# A helical minibinder against a Cytophagales STAS domain

The target was a STAS domain-containing protein from Cytophagales, and the sequence shown may be one domain of it.

Target sequence: MTNKVEIAQDHLLSKSCIKFTFHGKFTTEVCHQAVVEFNKKFQNSPAPFNFLWDCTPMAGFDLAARKEWITFLQSLEGKLGKVNVISDNIVTRGSARLLLKLFGLEGEVYKNYEEILQDKKGVNLNAA

The site was a mostly helical surface, nonpolar in the middle and edged with charged side chains. The binder, 81 residues long, laid two helices across it.

Starting binder: QNDIDDELEERLDRMEEELERDIRELREEFRKEMANIGGKGKGRREISIRYMERKFEIAEKYWELMDDLEKEVIKREAAKQ

Predicted complex (target, then binder):
């Protein structure tokens, strides 16, 4: 099992986003590597940065790594748009909601991609 | 939806309400400290650093509660096996 974060340009509901896919354990080493890669690829990209964090393949999230990740996000203050999170684990989703609220990040936390698509497209209104 | 998921949602909702109170109290304290300085640059930096440190303290409180909750869930799931 390889611990890593994959970072790529993506689109969600026809809007540009930067997708982070968290594989395995999120350690301080993995966090440092992800920040370096983000800065190489996207530091000069136009703001706002809309993030999608896919935590479904994540197996753990070290406390020190959590602190470093928040420090990275604070370095982007004023440039962040929305931060949406995907996880099939109810406790992970709760942790994500608490993090978004405490640090004033706009976004939502979902079980999977289908839930995002239904929420963002207004699919419930199309029943008429 | 099983009883464990419903109980977890209620506990998470209560944690969120408590977090919202902690955030409101911290933000109000921050606003009062900034107003008392009257725009001095050096004092603003110190207050901002302390505000960030207080945010991390709040985060650690809830991360520990969440980690404990996850341990409970794992224990309950193992007991069902």

On the target, Ile70, Ile90, Val91, Leu98, Leu102 and Phe103 offered nonpolar surface, while Arg66, Lys67 and Lys101 offered positive charge. Every structure here was predicted, and every effect on binding was computed from those structures rather than measured.

Each variant was built on, and compared with, the best design so far, called the incumbent. Mutated residues always belong to the binder, and the partners they touch belong to the target.

## The middle of helix 2 and its surroundings

The first variant was Trp63Phe, on helix 2, where the tryptophan had rested against the target's Leu63, Arg66 and Ile70. Compared with the starting design, it produced tighter predicted binding and became the incumbent. The phenylalanine kept Arg66 and Ile70, left Leu63, and reached Ser95 and Leu99, while acidic residues on binder helix 1 formed salt bridges with the target's Arg97. The smaller ring probably let the binder settle differently.

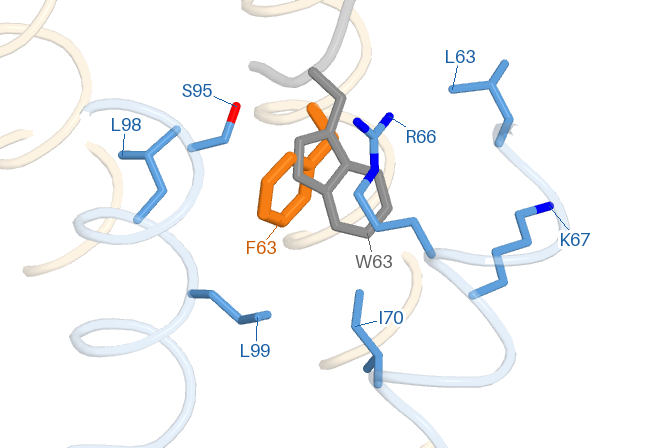
Trp63Phe near the target's Arg66, Ile70, Ser95 and Leu99, with the old side chain gray, the new one orange and target residues blue. In every panel, a dashed line is a polar contact in that particular model; the text counts only contacts that most of the models share.

Next came Leu12Trp + Met52Val + Phe63Leu. Leu12, on helix 1, had touched Ile90 and Gly94; Met52, on helix 2, had touched Gln74; and Phe63 had the partners just described. Predicted binding deteriorated sharply. Trp12 spread over Val91, Gly94, Ser95 and Leu98, Val52 lost its hold on the target, and the binder's new leucine met only Arg66 and Lys67. The bulky tryptophan may have displaced helix 1, but no mutation was tested separately.

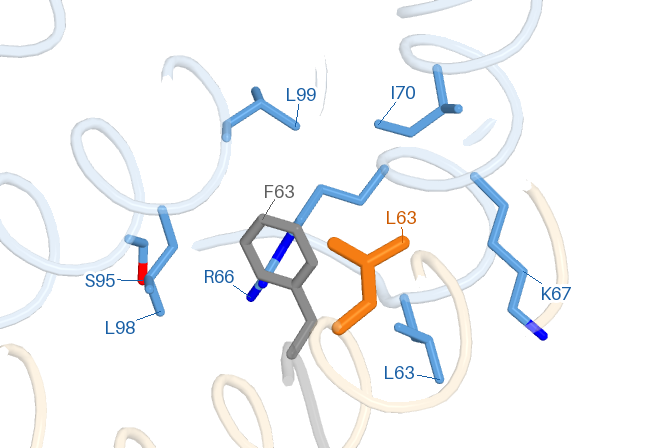
Phe63Leu beside the target's Arg66, Lys67, Ile70 and Leu99.

In Ile23Leu + Lys55Ile, the old helix 1 isoleucine had leaned on Leu102. Lys55, on helix 2, had lain against Leu102 and Phe103, hydrogen-bonded to Gln74 and formed a salt bridge with Glu77. The modeled complex suggested that the pair loosened binding. Leu23 still met Leu102, but Ile55 retained only Phe103. Lysine offers both a greasy stem and a charged tip, and isoleucine probably replaced only part of that function.

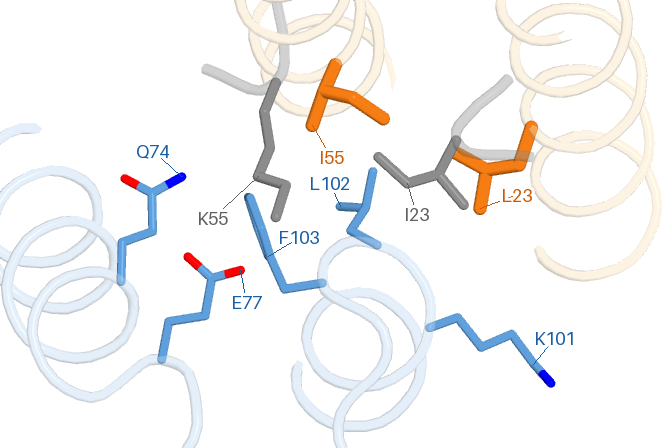
Lys55Ile and Ile23Leu with the target's Gln74, Glu77, Leu102 and Phe103.

Glu60Ser + Phe63Ala shortened two helix 2 side chains. Glu60 had paired with Lys67, and Phe63 had covered Arg66, Ile70, Ser95 and Leu99. This variant was a stronger predicted binder and became the incumbent. Ser60 only grazed Lys67 and Ala63 touched just Arg66, but the binder's Ala59 gained Ile70, and its Glu16 and Tyr62 gained Leu98. Less bulk may have let neighboring residues seat better, although the credit belongs to the pair.

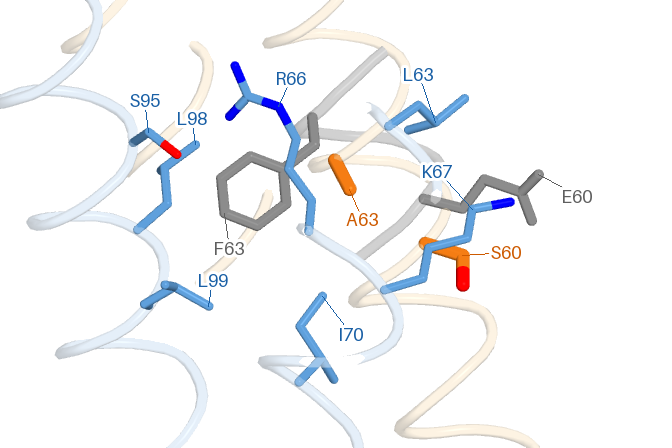
Phe63Ala and Glu60Ser facing the target's Arg66, Lys67 and Ile70.

## Around the target's Arg66 and Lys101

Glu70Gln neutralized a helix 2 residue that had formed a salt bridge with Arg66. The model expected binding to hold, and the incumbent stayed. The glutamine hydrogen-bonded to the backbone of the target's Phe61 instead, so one polar contact apparently compensated for another.

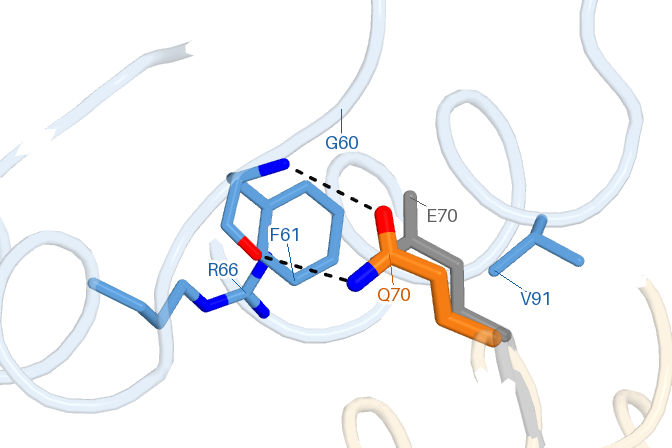
Glu70Gln near the target's Phe61, Arg66 and Val91.

Glu20Asp + Ala63Phe + Lys75Ala followed. Glu20, on helix 1, had lain against Lys101 and paired with its charge, Ala63 had touched Arg66, and Lys75 had no lasting partner. Against the incumbent, the combination produced much looser predicted binding. Asp20 preserved the Lys101 contacts, Ala75 stayed clear, and Phe63 regained Ile70, Ser95 and Leu99. However, the binder's Ala59 lost Ile70 and its Lys55 lost Glu77 and Phe103, hinting that the ring won its own contacts at its neighbors' expense.

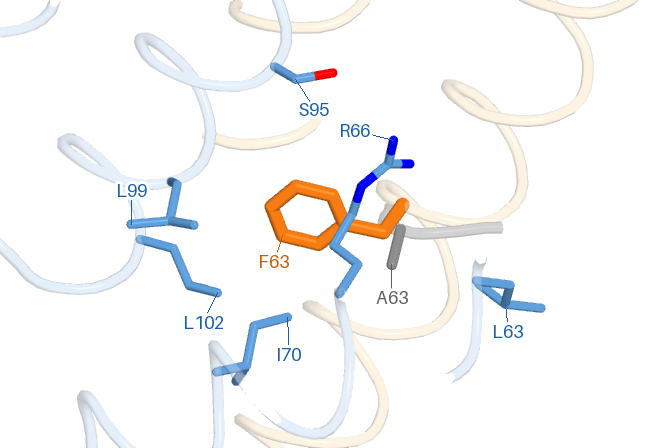
Ala63Phe among the target's Arg66, Ile70, Ser95 and Leu99.

In Glu16Phe + Ile23Leu + Ile58Leu, the helix 1 glutamate had touched Leu98 and formed a salt bridge with Lys101. Ile23 had rested on Leu102, which Ile58 only brushed. Modeled binding deteriorated greatly. Phe16 lay against Arg97, Leu98 and Lys101, Leu23 kept Leu102, and Leu58 had no consistent partner. An aromatic ring cannot form a salt bridge, which may have mattered beside these basic residues, and the binder's Lys55 also lost Glu77.

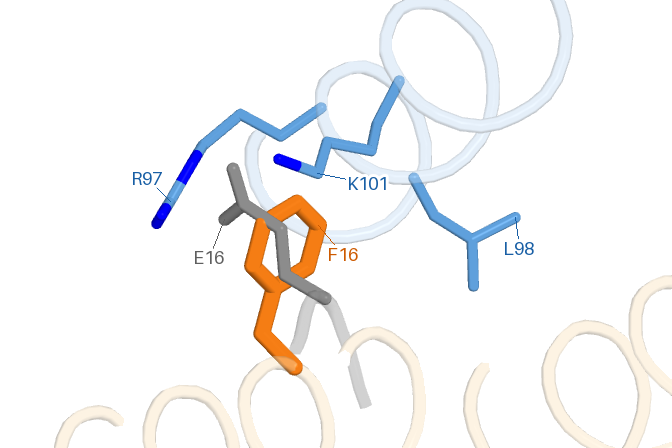
Glu16Phe beside the target's Arg97, Leu98 and Lys101.

## Along the target's Lys67, Ile70 and Glu77

Lys55Glu + Phe56Tyr + Glu64Arg altered helix 2. Lys55 had engaged Glu77, Leu102 and Phe103, Phe56 had covered Ile70, and Glu64 had touched the target's Leu63 and paired with Lys67. The modeling suggested far looser binding. It gave no trustworthy placement of the binder, so new contacts could not be read. Repulsion is a plausible cause, since both charge reversals put like charges where salt bridges had been.

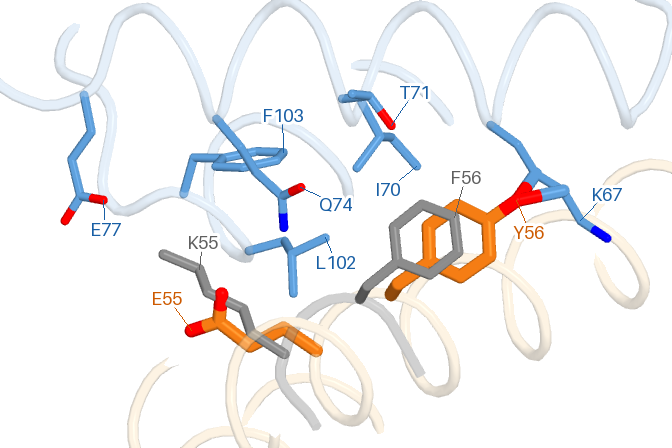
Phe56Tyr and Lys55Glu with the target's Ile70, Gln74, Glu77 and Phe103.

Glu20Asp + Ala63Phe revisited the Lys101 partner and the alanine against Arg66, this time leaving the binder's Lys75 alone. The variant was a far weaker predicted binder than the incumbent, so Lys75Ala had not been needed for the earlier loss. Asp20 again held Lys101, and Phe63 met Arg66, Ile70 and Leu99. The binder's Ala59 again left Ile70 and its Lys55 left Glu77, making the ring the likelier culprit, though not a proven one.

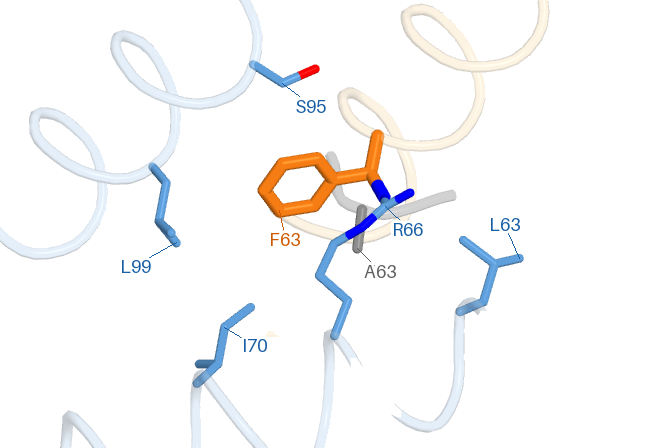
Ala63Phe against the target's Arg66, Ile70 and Leu99.

Phe56Trp enlarged the helix 2 ring that sat on Ile70. The model expected binding to hold about level, and the incumbent remained. Trp56 kept Ile70 and added Lys67, which also gained a hydrogen bond from the binder's Ser60. There seemed to be room for a larger aromatic here, but little reward for it.

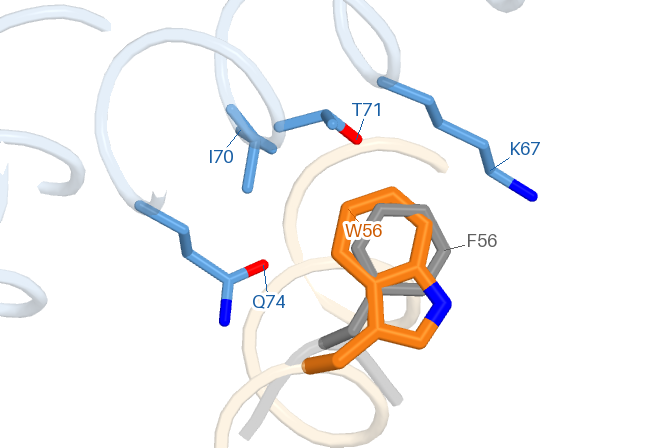
Phe56Trp near the target's Lys67, Ile70, Thr71 and Gln74.

## The flanks of the site

Lys55Phe + Met66Phe + Glu70Met made helix 2 greasier. Lys55 had engaged Glu77, Leu102 and Phe103, Met66 had lain on Val91, Ser95 and Leu98, and Glu70 had paired with Arg66. Compared with the incumbent, this produced much looser predicted binding. Phe55 kept the nonpolar partners, Phe66 added Gly94, and Met70 touched Val91, but both salt bridges disappeared. The binder's Tyr62 and Ala63 also lost contacts, so crowding may have compounded the loss of charge pairing.

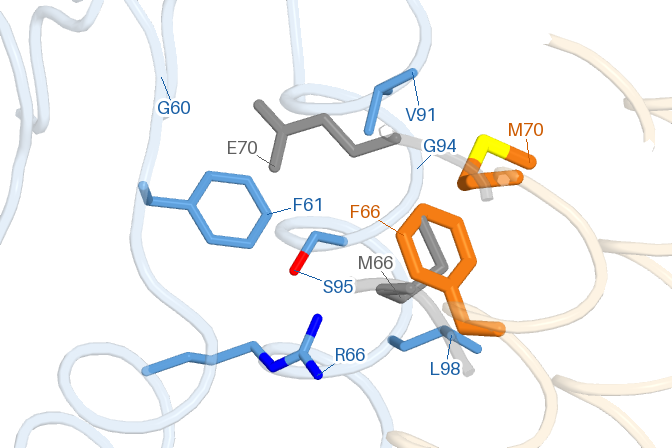
Met66Phe and Glu70Met with the target's Arg66, Val91, Gly94, Ser95 and Leu98.

Leu8Met + Lys55Ser + Glu70Ala changed a helix 1 leucine that had touched Ile90, along with the partners of Glu77 and Arg66. Computed binding deteriorated severely, and the model could not position the binder reliably. There were no contacts to interpret, but serine could hardly have matched lysine's charge or its reach across the target's Leu102 and Phe103.

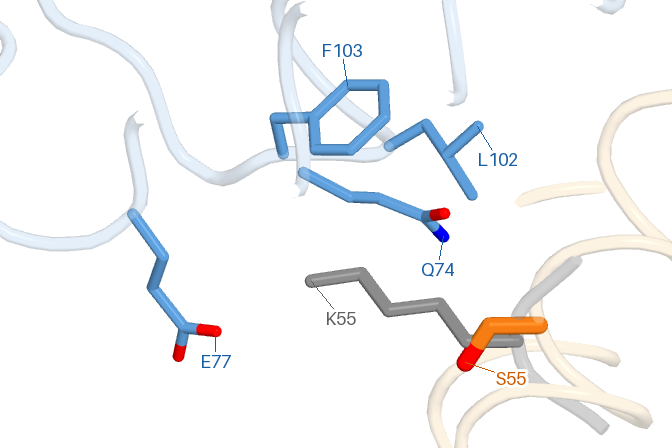
Lys55Ser with the target's Gln74, Glu77, Leu102 and Phe103.

In Arg11Glu + Ile58Leu + Glu64Gly, Arg11 on helix 1 had no persistent partner, Ile58 had skimmed Leu102, and Glu64 had engaged the target's Leu63 and Lys67. The modeled complex suggested that these mutations loosened binding greatly. Glu11 remained unengaged, Leu58 settled on Leu102, and Gly64 only grazed Leu63. Losing the Lys67 salt bridge is a likely contributor, as is glycine's tendency to destabilize helices.

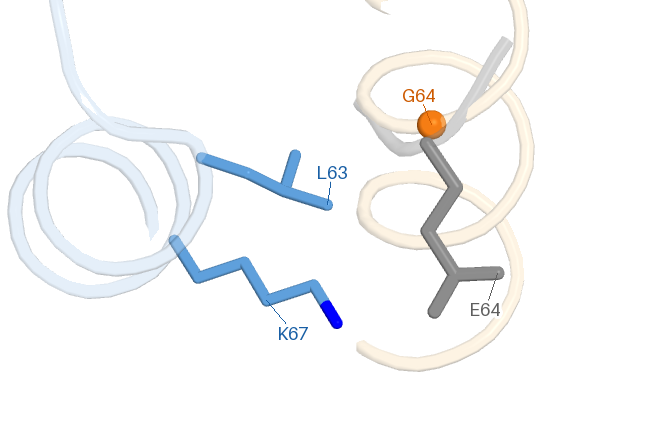
Glu64Gly opposite the target's Leu63 and Lys67.

Ser60Pro + Glu64Asp + Glu70Lys replaced a serine that had brushed Lys67 and the glutamates that had paired with Lys67 and Arg66. The variant was a weaker predicted binder than the incumbent. Pro60 just reached the target's Leu63, Asp64 lost contact, and Lys70 lay against Val91. Both salt bridges were gone. Aspartate may have been too short, and proline, lacking a backbone NH, may have distorted the helix.

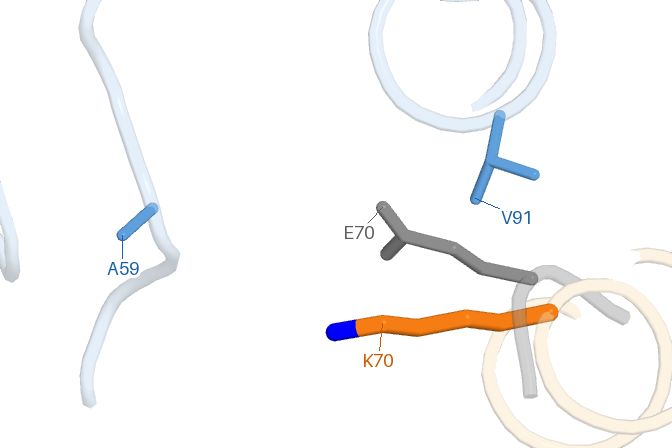
Glu70Lys near the target's Ala59 and Val91, with the old binder superimposed on the new pose.

## Beside the target's Ile90 and Val91

Leu8Thr + Glu20Asp + Met66Ala shortened residues that had touched, respectively, Ile90, Lys101, and the patch of Val91, Ser95 and Leu98. The model expected binding to rise, and this variant became the incumbent. Thr8 kept Ile90, Asp20 kept its salt bridge, and Ala66 only skimmed Val91 and Ser95. The binder's Met15 gained Leu98, its Ile23 gained Lys101, and its Ile58 settled on Leu102, although its Glu70 left Arg66. Removing bulk may again have improved the overall fit, but the individual contributions are unknown.

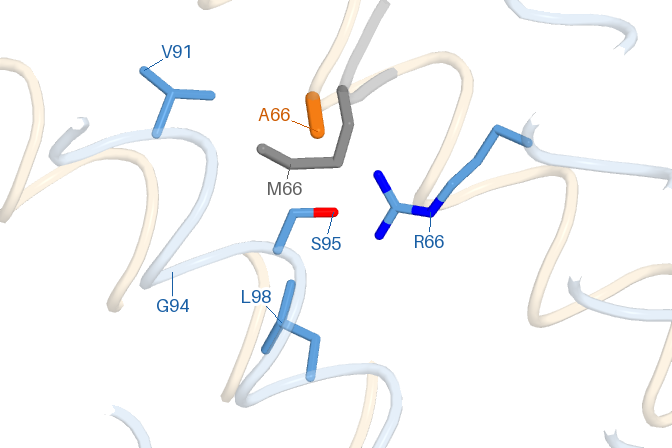
Met66Ala facing the target's Val91, Gly94, Ser95 and Leu98.

## Helix 2 over the target's Arg66 and Ile70

In Gln1Ser + Ala63Phe + Glu70Gln, the terminal glutamine had no regular partner, Ala63 had touched Arg66, and Glu70 had hydrogen-bonded to Asn89 while resting on Val91. Against the new incumbent, the combination produced looser predicted binding. Ser1 stayed free, Gln70 preserved both contacts, and Phe63 added Leu99. The binder's Lys55 lost Glu77 and Leu102, and its Met52 lost a backbone hydrogen bond with Gln74, again suggesting that the ring shifted helix 2.

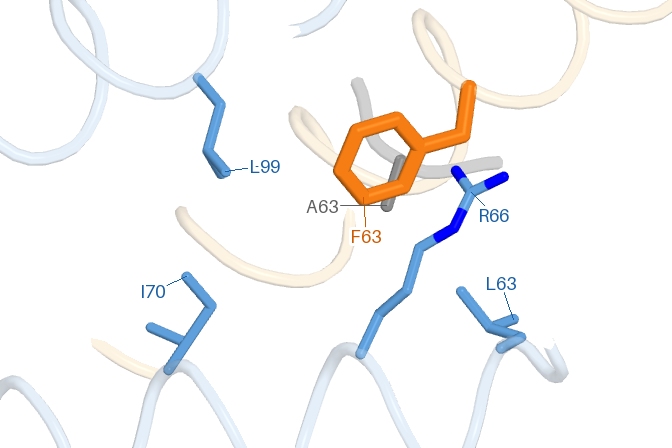
Ala63Phe with the target's Leu63, Arg66, Ile70 and Leu99.

Glu9Gln + Phe56Trp + Ala63Phe changed residues that had touched, respectively, Ile90, Lys67 with Ile70, and Arg66. Predicted binding deteriorated. Gln9 made only slight contact with Ile90, Trp56 kept the same partners, and Phe63 added the target's Leu63 and Leu99. The binder's Met52, Lys55 and Ala59 lost Gln74, Glu77 and Ile70, respectively. Phe56Trp alone had been neutral on an earlier incumbent, so suspicion fell mainly on Phe63.

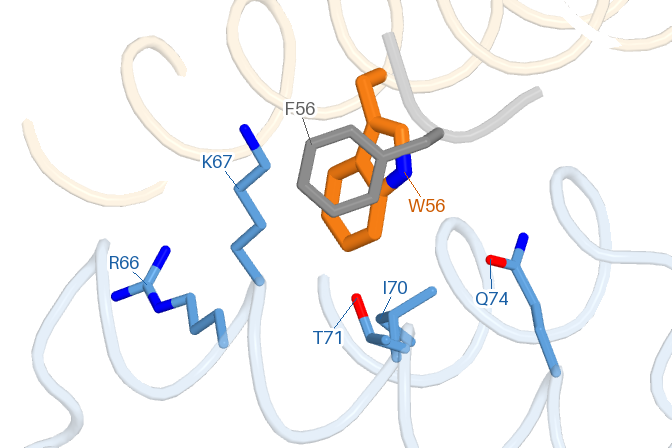
Phe56Trp beside the target's Lys67, Ile70, Thr71 and Gln74.

## The whole interface

The best design carried Leu8Thr + Glu20Asp + Glu60Ser + Trp63Ala + Met66Ala. Its interface was modeled confidently, and it was predicted to bind far better than the starting design.

Final binder: QNDIDDETEERLDRMEEELDRDIRELREEFRKEMANIGGKGKGRREISIRYMERKFEIASKYAELADDLEKEVIKREAAKQ

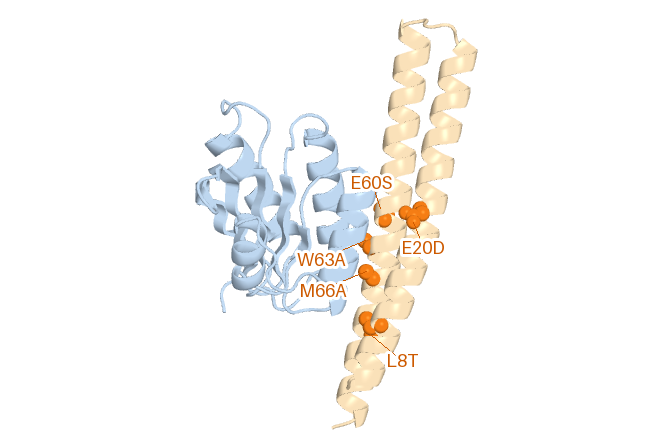
The final complex, with the target pale blue, the binder pale orange and side chains that differ from the start shown as orange spheres.

The predictions favored nonpolar packing spread along both helices. The binder's Leu12 covered the target's Ile90 and Gly94; Met15, Leu19 and Tyr62 met Leu98; Leu19, Ile23 and Ile58 met Leu102; and Leu69 met Val91. Ala59 and an aromatic at position 56 covered Ile70, with phenylalanine and tryptophan serving about equally.

They also favored complementary charges around that core: acids at binder positions 16 and 20 for the target's Lys101, glutamate at 64 for Lys67, and lysine at 55 to reach Glu77 across Leu102 and Phe103. Every variant replacing Glu16, Lys55 or Glu64 fared worse, though always with other mutations present. Position 70 accepted glutamate or glutamine.

Finally, the predictions favored small side chains at binder positions 60, 63 and 66, introduced in combinations. Phenylalanine at 63 beat tryptophan, but every variant that restored it in place of alanine lost ground. The changes to avoid appear to be added bulk in the middle of helix 2, glycine or proline within it, and removal or reversal of the charges facing the target's Lys67, Glu77 and Lys101 at binder positions 64, 55 and 16.